Scientist: The target is the Nudix hydrolase domain of zebrafish m7GpppN-mRNA hydrolase NUDT17: SRGVDVGVAVLLQSANQKLLLTRRASSLRSFPNVWVPPGGHVELDEKLLDAGLRELLEETGLNLSPDEICSRLLGLWESVYPPMLTIGLPKRHHIVTYILLKSSQTHLQIQASLRPDPAEVSACVWVDADLVKAVVSAVDGEKECVQIPADL

The starting design is a 63-residue minibinder: SSFSVSMEELQDLARLMKYDPGGNPPDGVLYIIVSVFAESMSPEERRELYRKARRFLERLRAQ

Structure prediction before any mutation:
Amino acid sequence: SRGVDVGVAVLLQSANQKLLLTRRASSLRSFPNVWVPPGGHVELDEKLLDAGLRELLEETGLNLSPDEICSRLLGLWESVYPPMLTIGLPKRHHIVTYILLKSSQTHLQIQASLRPDPAEVSACVWVDADLVKAVVSAVDGEKECVQIPADL
Amino acid sequence: SSFSVSMEELQDLARLMKYDPGGNPPDGVLYIIVSVFAESMSPEERRELYRKARRFLERLRAQ
């Protein structure tokens, strides 16, 4: 039968414009060692924001109140197998909802509260615009070395 | 203080960020991250960043 898997990913943005990514623990069965935003499966009857906050807490120890953050839906990303170019044949749907969480704290203030769960997360990194630019430019051979602030 | 990262480490991070655990390699994770930073950029900077991100993803898929 057909199934729909619903996930949530949270883009936690610090007051100084950095995003938190987590590296999936090497012990995980799926996609070990992959850098992703915090997130996971949305449980039955769970609101999307609540799921995002729960996954953030479980993975990183950050306990954020909805009253302390601003949230905004960034979008939905649907993945189907096989691709939808084939009429009438999707078997599995994966929907991931991406939510921006804006904090009034700087990344260093948030960092002080991080308690990553080693069963889920092996590392955290704060990504800024310079890192993103460096990542997308690296395949072009434009740069050999890029500075990243030593935050983690 | 600052921290230097080799080109190989950047490429490894980019490969690891490429893949959404939903089974297909979606374009969306990188584009979503890029879109957050693009909101504070000029239109020209934004177009260039998206162009580079698309090219980057295309090259990773070819590998």

How does it sit?

Colleague: Its N-terminal loop pairs with the target's C-terminal backbone. Helix 1 reaches target Trp35, helix 2 covers hydrophobic strand residues including Leu19 and Tyr98, and helix 3 rests against Val136. All structures and effects of sequence changes here are computed, not measured.

Scientist: Binder Val29 rests on target Tyr98. Is Val29→Thr predicted to outperform the starting design?

Colleague: No, they are on par. Threonine touches target Pro37 and hydrogen-bonds to Tyr98, without evident benefit.

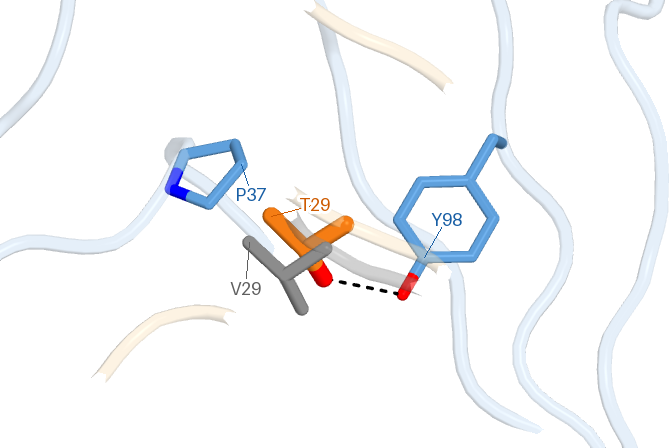
Val29→Thr beside target Pro37 and Tyr98, with the old side chain gray, the new one orange and target residues blue. In every panel, a dashed line is a polar contact in that particular model; the discussion ignores those that don't recur across predictions.

Scientist: Gln11 grazes target Ala138 and Val139. True or false: Gln11→Arg weakens predicted binding.

Colleague: False, it barely shifts. Arginine finds no lasting partner in this pose.

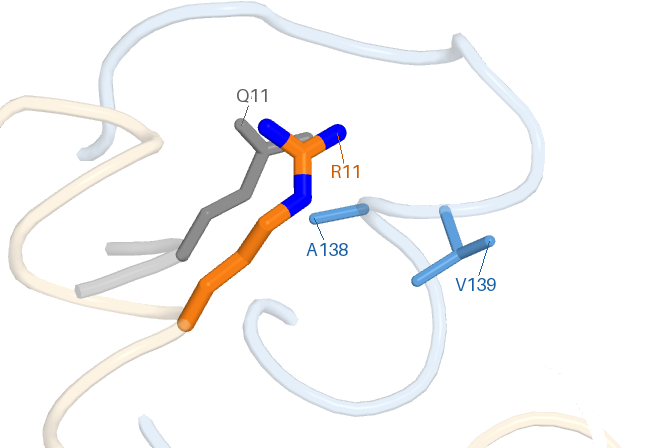
Gln11→Arg near target Ala138 and Val139.

Scientist: Met41 brushes target Ala129 and Lys133. Is the target predicted to be bound less tightly after Met41→Ile?

Colleague: Yes, and the variant has no reliable placement. Such light contacts don't explain that; perhaps a branched side chain suits this binder loop poorly.

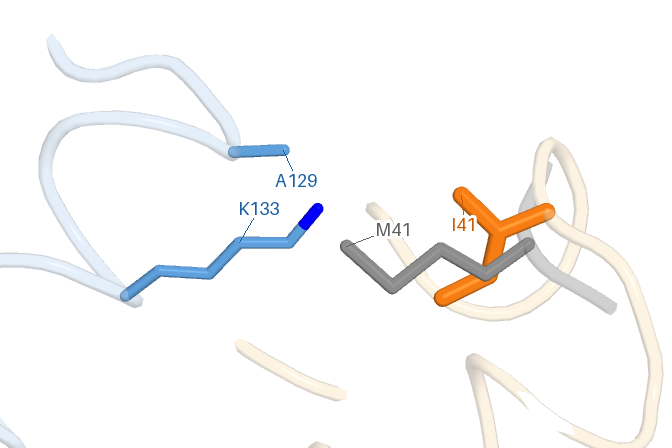
Met41→Ile near target Ala129 and Lys133.

Scientist: Asp20 has no steady target partner. Is weaker binding expected from Asp20→Glu?

Colleague: No, comparable binding is expected. The longer acid finds no partner either.

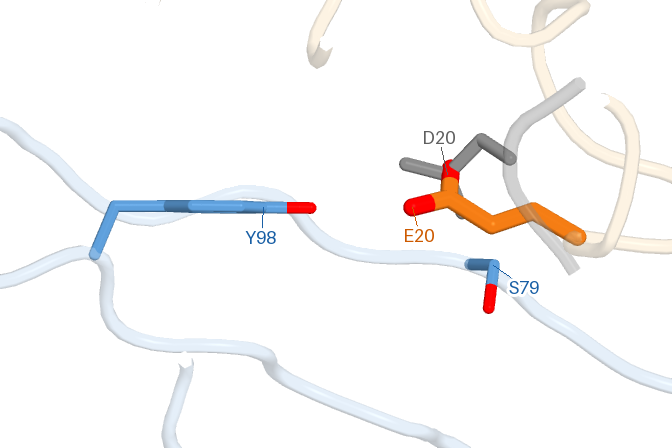
Asp20→Glu near target Ser79 and Tyr98, with the old binder overlaid on the new pose.

Scientist: Leu13 lies against target Trp35 and Leu131, while Asn24 makes no regular contact. How would predicted binding shift with Leu13→Ser and Asn24→Gly?

Colleague: It strengthens, and this becomes the parent sequence. The pose moves, Ser13 hydrogen-bonds to the backbone of target Trp35, and Gly24 skims Phe31 and His94. A small hydroxyl may suit that exposed backbone, and glycine may free the loop, but their contributions can't be separated.

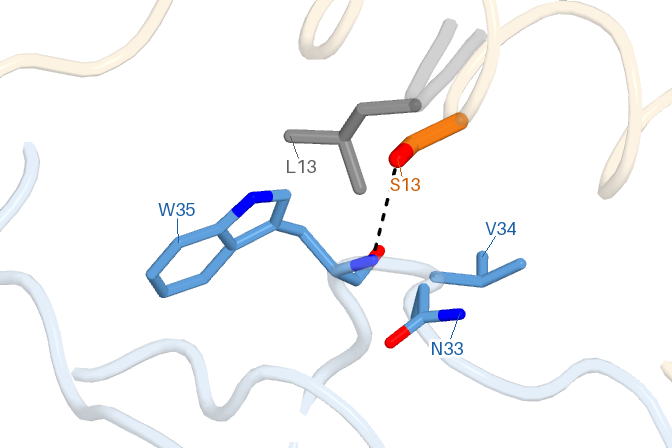
Leu13→Ser beside target Asn33, Val34 and Trp35, with the old binder overlaid on the new pose.

Scientist: Ile33 contacts target Leu21. Is Ile33→Lys predicted to outperform the parent sequence?

Colleague: No, it falls far short, with no dependable pose. Burying a charge against this hydrophobic surface is probably costly.

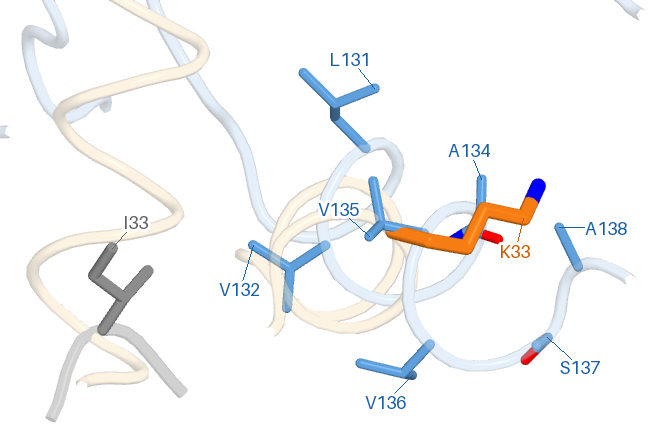
Ile33→Lys overlaid on the earlier pose, near target Val132, Val135 and Val136.

Scientist: Val5 touches target Trp35 and Ile148 and pairs with Val146's backbone. Phe37 nestles among target Leu19, Val127, Asp128, Ala129 and Val132. True or false: Val5→Phe with Phe37→Arg weakens predicted binding.

Colleague: True, greatly, and no convincing pose emerges. Arginine in a largely nonpolar pocket is a likely culprit, though extra bulk at position 5 could also matter.

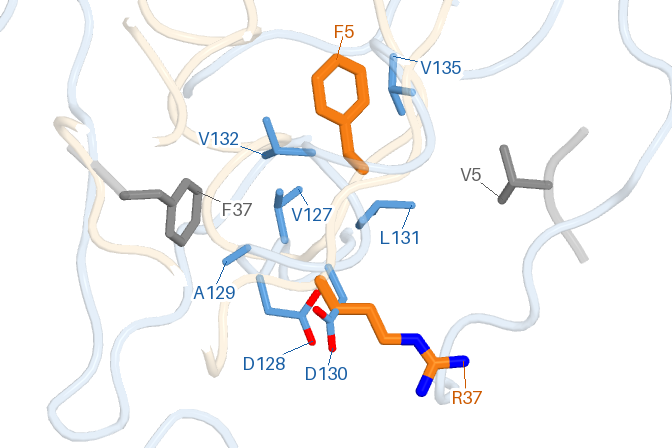
Phe37→Arg and Val5→Phe overlaid on the earlier pose, with target Val127, Ala129, Val132 and Val135.

Scientist: Ile32 meets target Leu11, Leu74, Trp77 and Tyr98. Does Ile32→Met loosen predicted binding?

Colleague: No, it is modelled as about equally tight. Methionine keeps target Tyr98 and trades the others for Gly75, apparently an even exchange. The parent sequence keeps isoleucine.

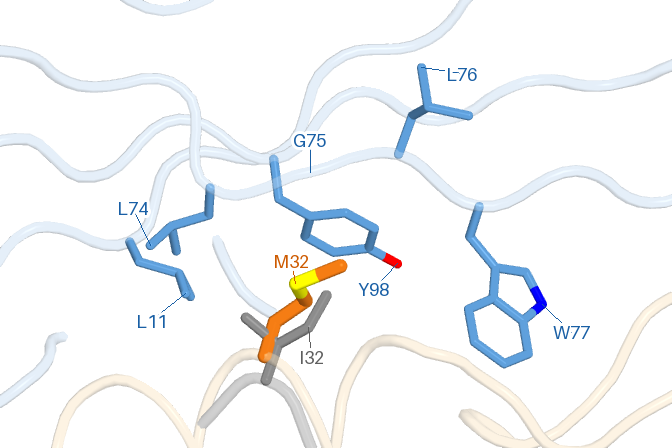
Ile32→Met among target Leu11, Leu74, Gly75, Trp77 and Tyr98.

Scientist: Met7 touches target Ala134, Val135 and Ala138 and bonds to Glu144's backbone. Asp20 is unengaged, Gly23 grazes target His94, and Val29 touches Pro37 and Tyr98. Is weaker binding predicted for Met7→Pro, Asp20→Leu, Gly23→His and Val29→Thr together?

Colleague: No, better binding is predicted, so all four carry forward. The pose shifts again. Pro7 gives up the backbone bond and sits on target Leu131, Ala134 and Val135. Leu20 gains Phe31, His23 brushes Arg24 and Val96, and Thr29 bonds to Tyr98. New nonpolar packing may help, but no single substitution can be credited.

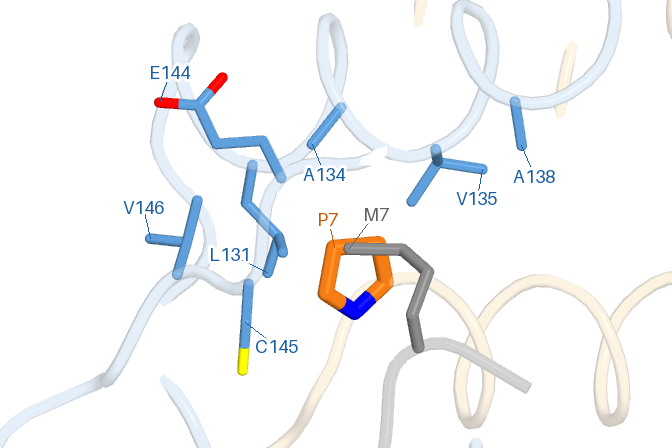
Met7→Pro near target Leu131, Ala134, Val135, Ala138 and Glu144.

Scientist: Gln11 now touches target Val135 and bonds to its backbone. How would Gln11→Arg shift predicted binding here?

Colleague: It strengthens, and the parent sequence takes it. Arginine bonds to the backbones of target Ala134 and Val135 and touches Ala138. Carbonyls near a helix's end suit its positive group, and the shifted pose seems to bring them within reach, unlike before.

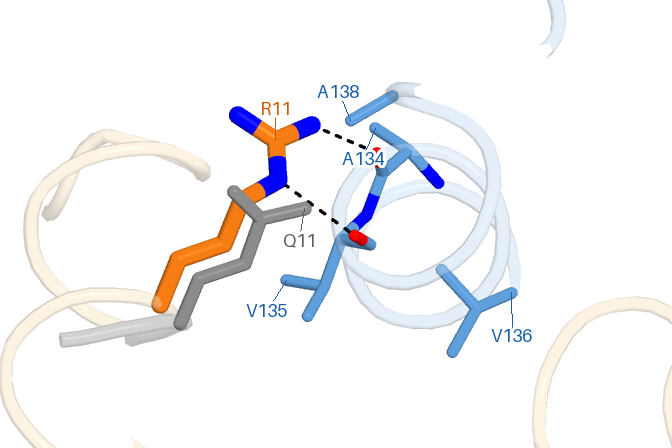
Gln11→Arg beside target Ala134, Val135 and Ala138.

Scientist: Ser13 bonds to target Trp35, Gly24 skims Val96 and Tyr98, Pro25 lies on Trp77, and Thr29 bonds to Tyr98. Is a variant with Ser13→Leu, Gly24→Asn, Pro25→Glu and Thr29→Ile predicted to outperform the parent sequence?

Colleague: No, it underperforms badly, and the pose moves. Leu13 and Ile29 keep their packing but lose the hydrogen bonds, while Asn24 and Glu25 find no stable partners. Any of these losses could contribute.

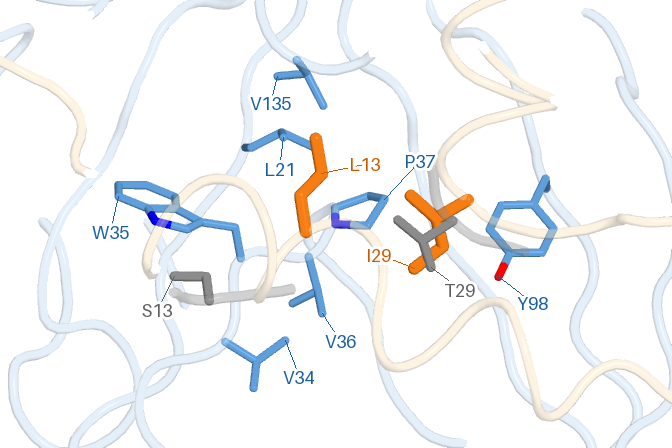
Thr29→Ile and Ser13→Leu with target Trp35, Pro37 and Tyr98.

Scientist: Ile32 currently touches target Leu11, Leu74 and Tyr98. True or false: Ile32→Met now weakens predicted binding.

Colleague: False, it strengthens, and the substitution is kept. This time methionine holds target Leu74 as well as Tyr98 while reaching Gly75, and binder Ile33 takes over Leu11. The flexible chain may fit this pose better than the earlier one.

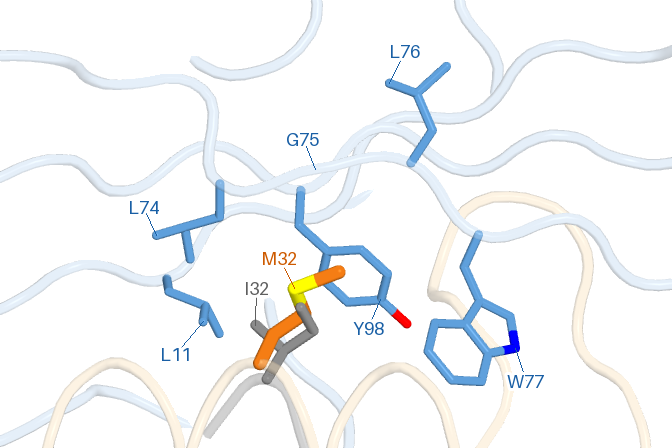
Ile32→Met among target Leu11, Leu74, Gly75 and Tyr98.

Scientist: Pro25 sits against target Trp77. Is the target predicted to be bound less tightly after Pro25→Leu?

Colleague: Yes. Leucine loses that contact, as glutamate did. Proline probably both shapes the loop and presents its ring to the tryptophan.

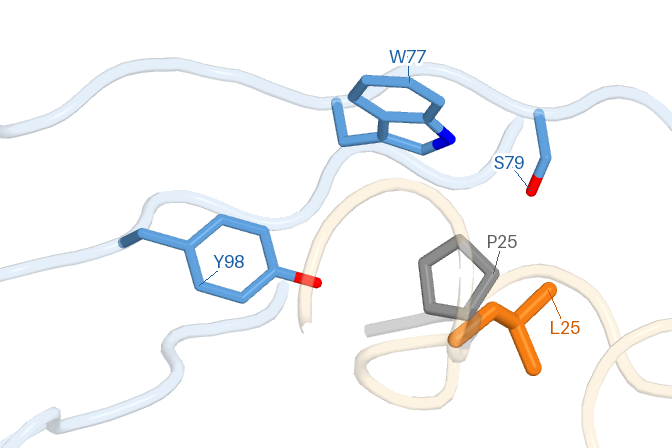
Pro25→Leu near target Trp77, Ser79 and Tyr98.

Scientist: Ser2 only just reaches target Gln111 and Trp126. Is weaker binding expected from Ser2→Asp?

Colleague: No, it is expected to be much the same. Aspartate has no consistent partner, and neighbouring binder Phe3 rearranges its contacts without net gain.

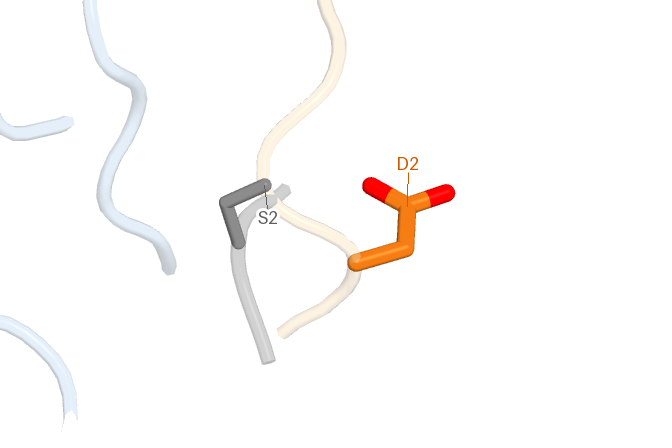
Ser2→Asp, with the old binder overlaid on the new pose and no target residue close enough to draw.

Scientist: Met17 touches target Phe31, Val34 and Val36. How would Met17→Ala shift predicted binding?

Colleague: It strengthens, so alanine joins the parent sequence. It keeps only target Val34, while binder Phe3 swaps Ala123 for Gln111 and Cys124. The contacts don't readily explain the gain; methionine may have crowded the site.

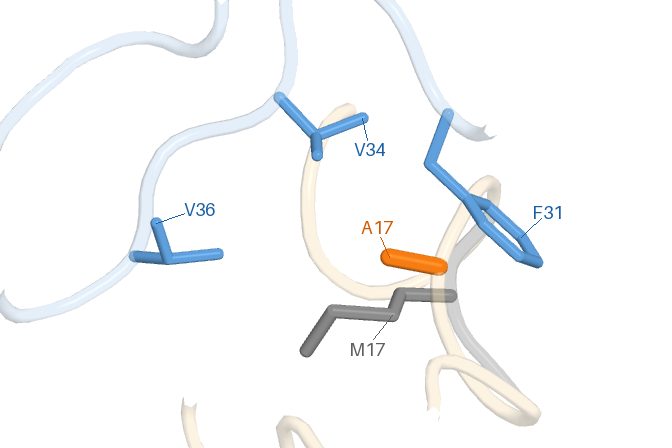
Met17→Ala beside target Phe31, Val34 and Val36.

Scientist: Phe3 lies against target Gln111, Leu114 and Cys124. Is Phe3→Tyr predicted to outperform the parent sequence?

Colleague: No, they are on par, so phenylalanine stays. Tyrosine merely grazes target Cys124 and Val125, suggesting that snug packing here adds little.

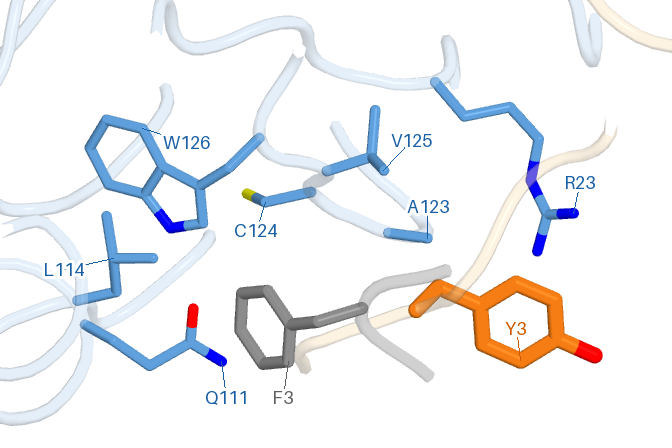
Phe3→Tyr near target Gln111, Leu114, Cys124 and Val125.

Scientist: Which design comes out best overall?

Colleague: The Met17→Ala variant, with a confidently modelled interface and predicted binding far better than the start's: SSFSVSPEELRDSARLAKYLPGHGPPDGTLYMIVSVFAESMSPEERRELYRKARRFLERLRAQ

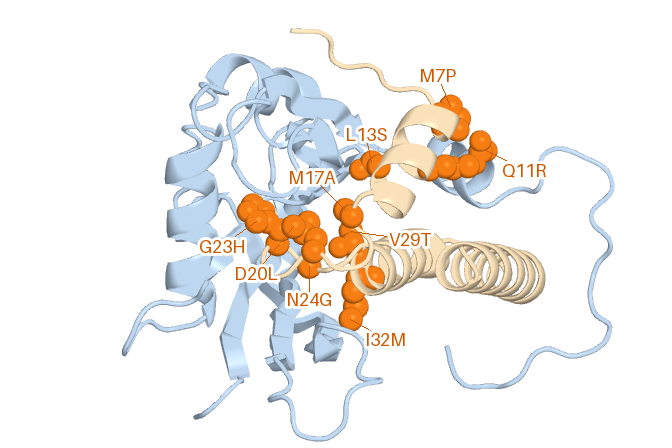
The final complex, with the target pale blue, the binder pale orange and side chains that differ from the start as orange spheres.

Scientist: What does this target want from a binder?

Colleague: The predictions favor a hydrophobic helix 2, with Met32, Ile33, Val36 and Phe37 covering target Leu11, Leu19, Leu74, Tyr98 and Val132. They favor proline at binder position 25 against target Trp77, a small residue at 17, and arginine at 11 when it can reach the backbone of target Ala134 and Val135.

The binder's Ser13 and Thr29 supply hydroxyls to target Trp35 and Tyr98, while its Pro7 and Leu20 add nonpolar packing, though these were favored only in combinations. The predictions argue against lysine at 33, isoleucine at 41, leucine at 25 and probably arginine at 37. A neutral substitution may be worth revisiting once the pose has moved.